# Redesigning a minibinder for a Flavobacteriaceae lysophospholipase

Target, lysophospholipase L1 from Flavobacteriaceae: MNGFNKKTLVGLLTLSVTIIFACNQNNTEPLNILLVGNSSIYYNNMPEMLEKIAYENGNELKTKLIAFGGYTLRDHLNDGIVEKALDSVNWDFVVLNEQSTFGENYVVNGLQRVRESESFYETVREFDSLIKEKGAKTLIISLYPRNNVPPIDGEILDYSYMKIAKELDLELAPVSKTWRDILKADGQLELYQDDNLHPTSLGSFVTASVIYSTITDSKSKPIKGEITGSLIDKFDGVKQKDSIVSLIKINESESRTISEIVFENVQKLNRAGGYLNLKKPD

Starting design, a 63-residue minibinder: MSEEEKLVLEKVEKLVKEKGGMPDNPPSNIMDEVGQFARSQGIKFTYSIFEAVKEKIRELLSQ

A model of the two together, with the target as the first chain:
Amino acid sequence: MNGFNKKTLVGLLTLSVTIIFACNQNNTEPLNILLVGNSSIYYNNMPEMLEKIAYENGNELKTKLIAFGGYTLRDHLNDGIVEKALDSVNWDFVVLNEQSTFGENYVVNGLQRVRESESFYETVREFDSLIKEKGAKTLIISLYPRNNVPPIDGEILDYSYMKIAKELDLELAPVSKTWRDILKADGQLELYQDDNLHPTSLGSFVTASVIYSTITDSKSKPIKGEITGSLIDKFDGVKQKDSIVSLIKINESESRTISEIVFENVQKLNRAGGYLNLKKPD
Amino acid sequence: MSEEEKLVLEKVEKLVKEKGGMPDNPPSNIMDEVGQFARSQGIKFTYSIFEAVKEKIRELLSQ
């Protein structure tokens, strides 16, 4: 008889002591993460970037993606695909990504602009109810505006995400604020593609870093070199089998700056309620 | 194909023509506008319509 059974019995006694530490042991087991949204959540294979960041920090995040280019969160609710997926696994987090326009058709001088959306709030309330009914945590991405709109649009986005996150006690990933702060720190970095909408690989890496730090309440170690992963279909983020590509090349200095800014913003939300008293932008 | 799907696919063709073809990273810009159109018509933007739109865009890009 091999020693496994005896180690299992000793492991049960040790597990009794470790079960007192089991609130800590939840940090050593894989976390199951459902990613729901559109191109903003999957472009450049952001899900694998997130998994790689976690791996380099001694964590295992297992992601599943349900995303379709151009979808709103209301489209996801109407489809029922996410609701079925909520039944399939004991999810730790469900990450929600909405269009930067909230799915509204608000055009001013030929630009898709942002305004506060009651429909967005109602959609998030409904999604959160479904998610929490299954025992998972809701994490919402505070998404960046399109690159070619006035700064007020980013303020409306920040206000709207903070408002609904406060109302429903959601986890909030401060992606928009973090993108702005990184660009202020180094204006030569490019987070938007030339279409003013899609992220560069660096933009996706920043988003992944914010999500990681929000989920784990931890600063990621700087990463240097290359992250590889699957090529994905731009319409829905589906991995293309047998196509491993370079997702991003990043130097340690850039990665360190990103990690520091990311974690500072995550901590501000957790400690001082840094966004809790936002006034509605004009 | 349903009447709703036909209406959405006609919008896709119109949008591609208006834009003079597709930009270098076309899916999400067109998909946003198509989704907004469908919703304005009371059409649910279902997965089957999404797949039909995706295939139509790929067809148009190959021309």

The site consists mostly of loops, with the target's aromatic F68, Y71 and F235 set among its acidic D75, D79, D233 and D236. Binder helix 2 brings P27 and M31 against target F235 and pairs R39 with target D75. Binder F45, in a loop, rests on target Y71. Binder helix 3 supplies Y47, F50 and I57 for packing, and K54 and R58 for salt bridges.

All structures and binding outcomes here are computed, not measured. Each mutant is compared with its parent, the best design so far.

## Q36F, Y47P and R58E

What follows from a phenylalanine in helix 2, with a proline and a charge reversal in helix 3?

Result: Predicted affinity is far lower, and the parent stays. Binder P47 touches target D79 but lacks Y47's packing on target F68 and I81 and its backbone hydrogen bonds. Binder E58 loses the salt bridge to target D233. New contacts, including binder F36 against target Q99 and F102, apparently do not compensate, but no replacement can be blamed alone.

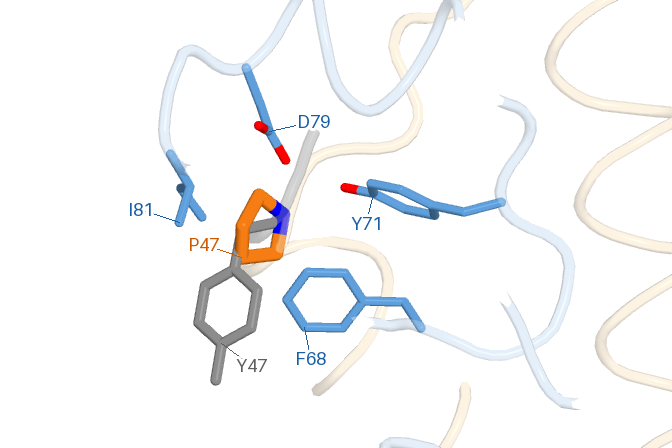
Y47P is shown with the old side chain in gray, the new one in orange, and target F68, Y71, D79 and I81 in blue. Throughout, dashed lines are the polar contacts of just the one model drawn; a bond that most other predictions lack is treated as absent in the text.

## S28A, M31F and R58H

How does the binder fare with a less polar helix 2 and histidine at 58?

Result: This mutant is predicted to bind far worse and is dropped. Binder F31 meets target G69 and F235 as methionine does, but H58 has no lasting contact. Binder F50 also leaves target F235, and binder D32 loses its salt bridge to target R146. The rigid ring at 31 may disturb neighbouring packing.

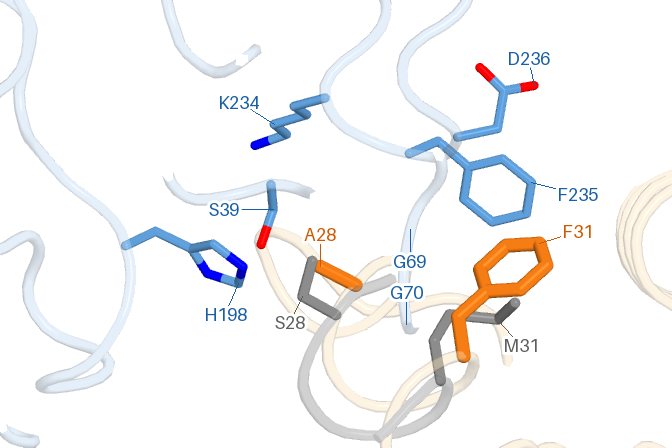
S28A and M31F appear with target G69, H198, K234 and F235.

## N25F, S28L and R39S

What if helix 2 gains two hydrophobic side chains and trades its arginine for serine?

Result: The parent stays, as predicted affinity is much lower. The mutant cannot be placed reliably, so only the old contacts offer clues. Phenylalanine cannot reproduce side-chain hydrogen bonds from binder N25, whose partners are target Q193 and K234. Serine lacks the charge that pairs binder R39 with target D75.

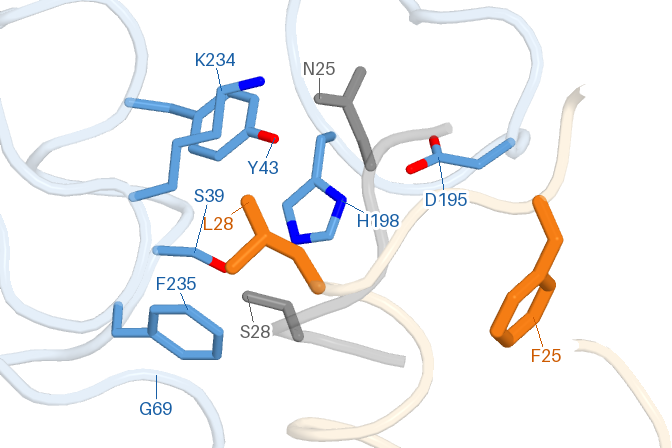
S28L and N25F appear with target Y43, D195, H198 and K234.

## M31L, Q36I and K54E

How do branched side chains in helix 2 combine with an acid in helix 3?

Result: The mutant is predicted to bind far worse and is set aside. Its position on the target is uncertain. In the parent, binder K54 pairs with target D236, so glutamate plausibly turns attraction into repulsion. Leucine may also fit target G69 and F235 less well than the binder's flexible M31.

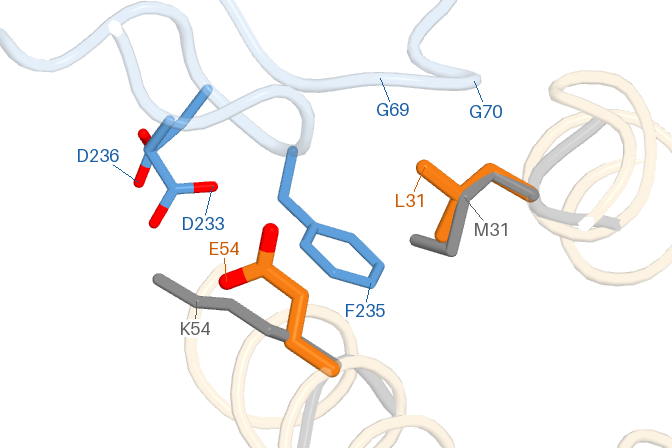
M31L and K54E are laid onto the parent's pose beside target G69, D233, F235 and D236.

## D32E, R39A and I57E

What comes of a longer acid at 32, alanine at 39 and a new acid at 57?

Result: Predicted affinity is far lower, leaving the parent in place. No dependable pose emerges. Alanine cannot keep binder R39's salt bridge to target D75, and binder E57 puts a charge where isoleucine covers target F235. Either could matter more than lengthening binder D32, the partner of target R146.

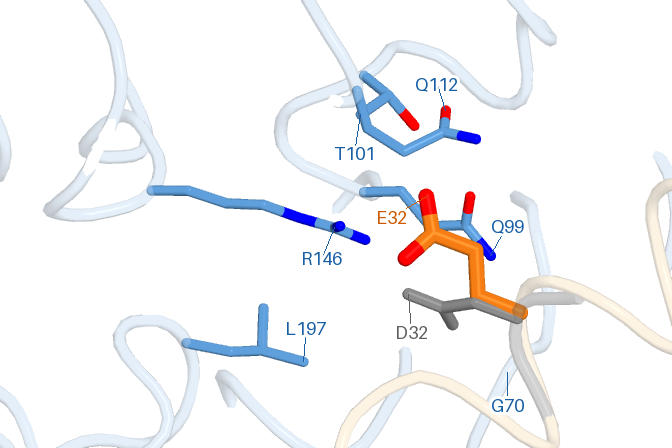
D32E is laid onto the parent's pose near target G70, Q99 and R146.

## P23N, Y47P and F50H

What happens when a loop proline becomes asparagine and two helix 3 aromatics become proline and histidine?

Result: Predicted affinity is higher, and this mutant becomes the parent. Binder H50 keeps phenylalanine's packing on target F68, Y71 and F235 and adds a hydrogen bond to the backbone of target G69. A polar ring seems well suited to aromatic surroundings with exposed backbone.

Binder P47 lies against target F68 and D79, near the start of helix 3, where proline is usually tolerated. Binder N23, like the proline before it, has no persistent contact. Y47P also occurs in the first mutant, so its companions matter, though none is tested alone.

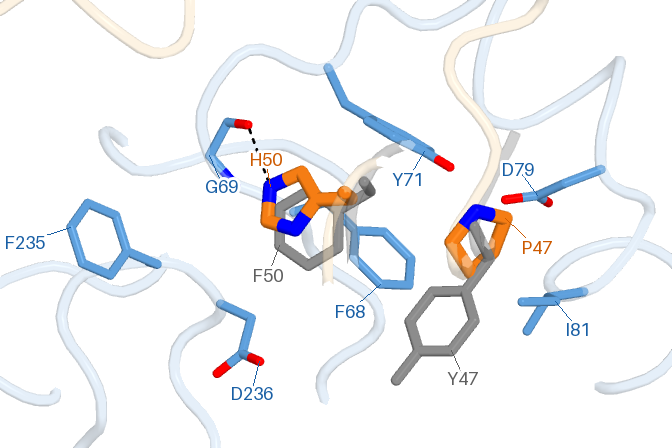
F50H and Y47P appear with target F68, G69, Y71, D79 and F235.

## Q36D, I57W and R58D

What do two aspartates and a tryptophan do to the new parent?

Result: This mutant is predicted to bind worse and is not kept. Binder D36 turns a hydrogen bond with target R115 into a salt bridge, and binder W57 still covers target F235. However, binder D58 loses target D233 and only grazes F235, while binder K54 loses its bridge to target D236. The losses along helix 3 probably outweigh the gain.

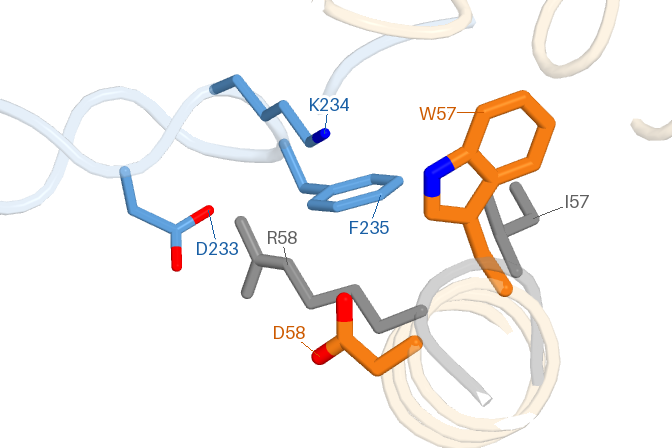
R58D and I57W appear with target D233, K234 and F235.

## K44P, T46N and R58E

How do two loop replacements fare alongside a charge reversal at 58?

Result: Predicted affinity is about the same, and the parent stays. Binder positions 44 and 46 have little or no target contact before or after. Binder E58 replaces a salt bridge with a like charge near target D233. That bridge therefore seems dispensable, unless new packing of binder F45 on target G70 offsets its loss.

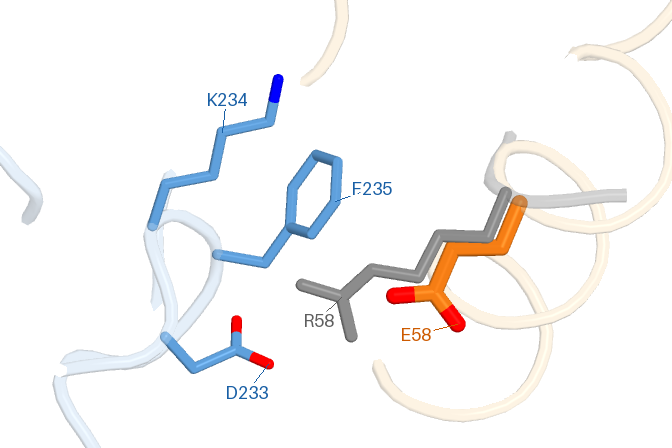
R58E appears with target D233, K234 and F235.

## D32T, R39P and K54H

What if three charged residues give way to threonine, proline and histidine?

Result: Much lower predicted affinity rules this mutant out. Its placement is unresolved. In the parent, binder D32 pairs with target R146, binder R39 with target D75, and binder K54 with target D233 and D236. These bridges are probably lost, and proline may also distort helix 2.

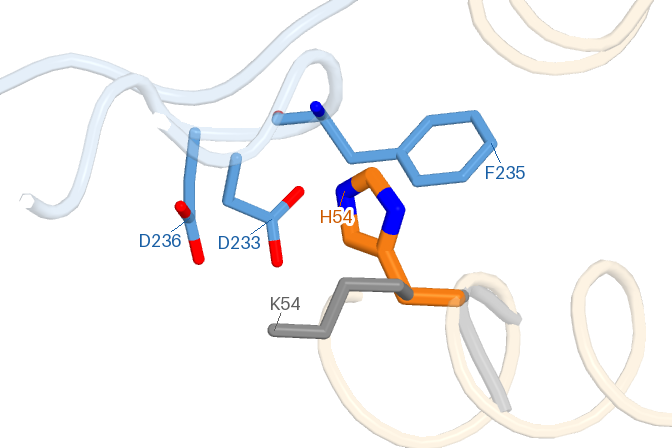
K54H is laid onto the parent's pose beside target D233, F235 and D236.

## F45Y, P47Y and H50N

What is the effect of tyrosines at 45 and 47 with asparagine at 50?

Result: The mutant is predicted to bind far worse, so the parent remains. Binder Y47 regains its original contacts, but Y45 loses the backbone hydrogen bond to target Y71. Binder N50 retains only target Y71, giving up F68, F235 and the bond to G69. Losing the ring at 50 is a plausible cause, though binder K54's salt bridges also disappear.

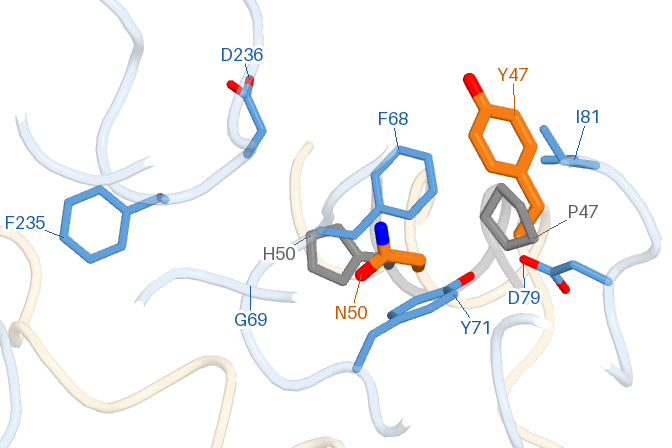
P47Y and H50N appear with target F68, G69, Y71, I81 and F235.

## D24K, P26A and T46N

What happens with lysine and asparagine in the loops and alanine early in helix 2?

Result: This mutant is predicted to bind better and becomes the parent. Unlike aspartate, binder K24 makes a backbone hydrogen bond to target K234. Binder positions 26 and 46 still have little or no contact, but binder N25 gains hydrogen bonds to target Y43 and Q193 and packing on D195.

Binder D32 and Q36 meanwhile let go of target R115 and R146. The pattern suggests that helix 2 settles differently, without showing which replacement is responsible.

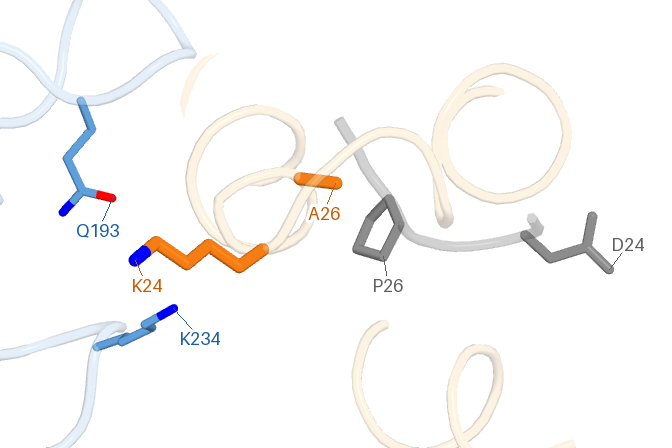
D24K and P26A appear near target Q193 and K234, with the old binder laid onto the new pose.

## R39E, H50L and R58E

How does this parent respond to two charge reversals and leucine at 50?

Result: Predicted affinity is far lower, and the mutant is discarded. With no trustworthy pose, the causes must be inferred. Binder E39 would face the acidic target D75, and binder L50 offers neither a ring nor a side-chain hydrogen bond to target G69. R58E, tolerated in an earlier mutant, is a weaker suspect.

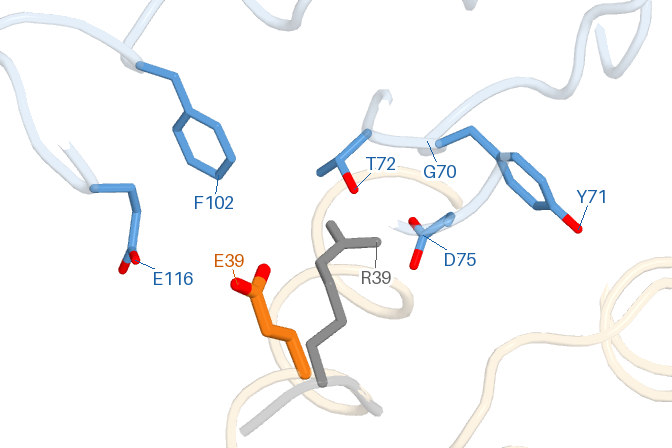
R39E is laid onto the parent's pose near target G70, T72 and D75.

## H50F, K54F and I57F

What if helix 3 presents three phenylalanines to the target?

Result: The mutant is predicted to bind much worse, and the parent stands. Its binding geometry is unclear. Binder F50 cannot make histidine's bond to target G69, and binder F54 cannot pair with target D233 or D236. The starting design accommodates F50, so lost charge or crowding around target F235 may matter more.

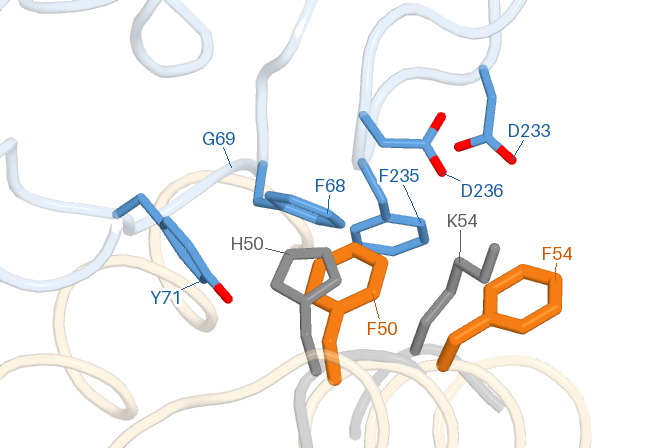
H50F and K54F are laid onto the parent's pose with target G69, Y71, D233, F235 and D236.

## M31I, D32K and H50N

How do isoleucine and lysine in helix 2 combine with asparagine at 50?

Result: The parent is retained, since predicted affinity is far lower. The mutant has no well-defined placement. Asparagine again removes the binder ring that meets target F68, Y71 and F235. Branched isoleucine may fit poorly where binder M31 lies on target G69, and lysine may disrupt binder D32's hydrogen bond to the backbone of target G70.

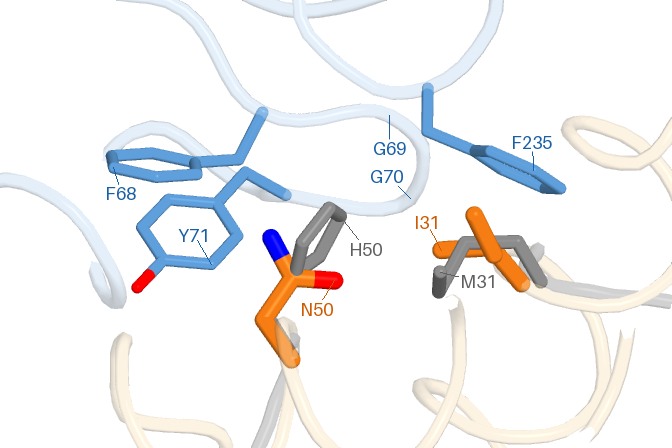
H50N and M31I are laid onto the parent's pose with target F68, G69, Y71 and F235.

## K24P, D32A and R58E

What follows from proline at 24, alanine at 32 and glutamate at 58?

Result: Predicted affinity is essentially unchanged, and the parent stays. Binder P24 keeps the backbone hydrogen bond to target K234, so that bond does not need lysine. Binder A32 loses its bond to target G70. Binder E58 stays against target F235 without the bridge to D233, and binder K54 loses its bridge to target D236. New hydrogen bonds from binder N25 and N29 to target D195 may compensate.

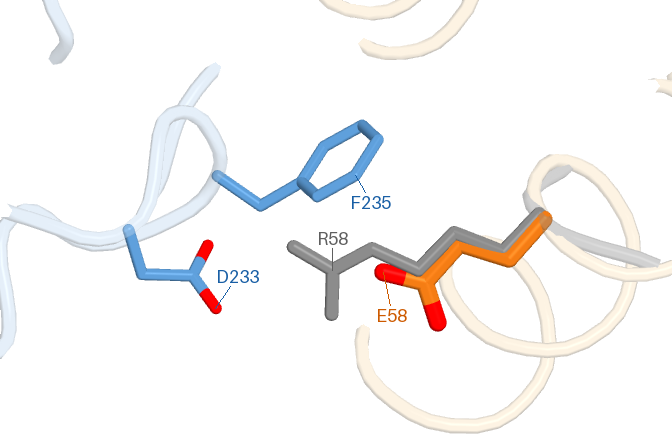
R58E appears with target D233 and F235.

## N23K, M31N and F45M

What do lysine and methionine in the loops do together with asparagine at 31?

Result: This mutant is predicted to bind far worse and is not carried forward. Its contacts cannot be assigned reliably. Binder N31 would bring a short polar group to target F235, and binder M45 lacks the ring that rests on target G70 and Y71. Both seem likelier causes than replacing binder N23, which only brushes the target.

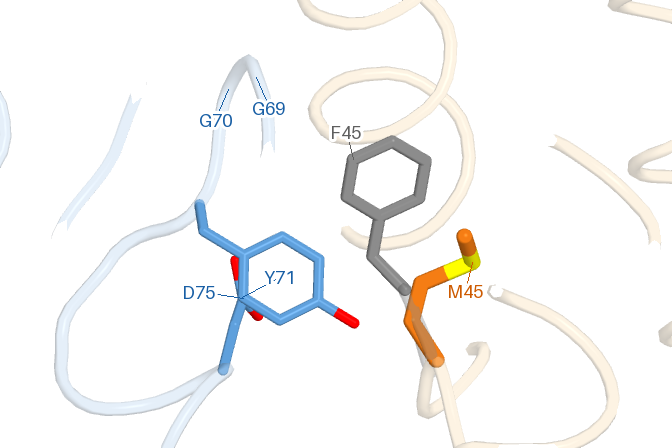
F45M is laid onto the parent's pose beside target G70, Y71 and D75.

## What this target wants from a binder

The best design carries P23N, Y47P and F50H together with D24K, P26A and T46N. It is predicted to bind far better than the starting design, with a confidently modelled interface.

Final sequence: MSEEEKLVLEKVEKLVKEKGGMNKNAPSNIMDEVGQFARSQGIKFNPSIHEAVKEKIRELLSQ

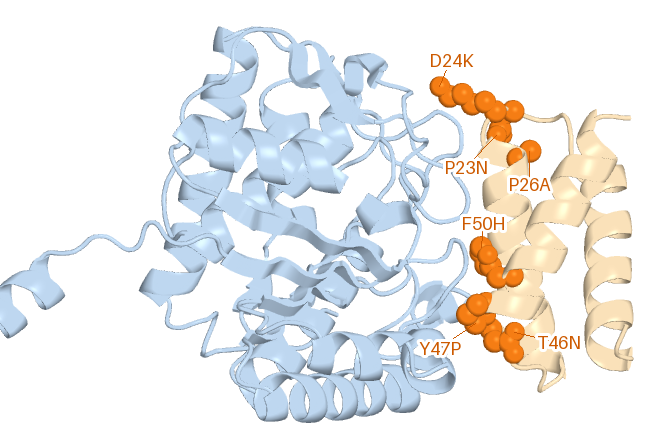
The whole final complex shows the target in pale blue and the binder in pale orange, with side chains that differ from the start as orange spheres.

The predictions favor close packing on the target's aromatic residues: binder P27, M31 and I57 on target F235, binder F45 on target Y71, and binder P47 on target F68. At binder position 50 they favor a ring, with histidine also able to bond to the backbone of target G69. Around this core they favor positive charge at binder 39 and 54, facing target D75, D233 and D236, and small polar side chains at binder 25 and 28, bonding to target Y43.

Binder positions 24, 32 and 58 appear more forgiving. The predictions argue against replacing M31 or F45, removing the charge at 39 or 54, or putting a side chain without a ring at 50. Every mutant that replaces I57 with an acid or a bulky aromatic also has lower predicted affinity. Because all replacements come in groups, each of these preferences remains an inference.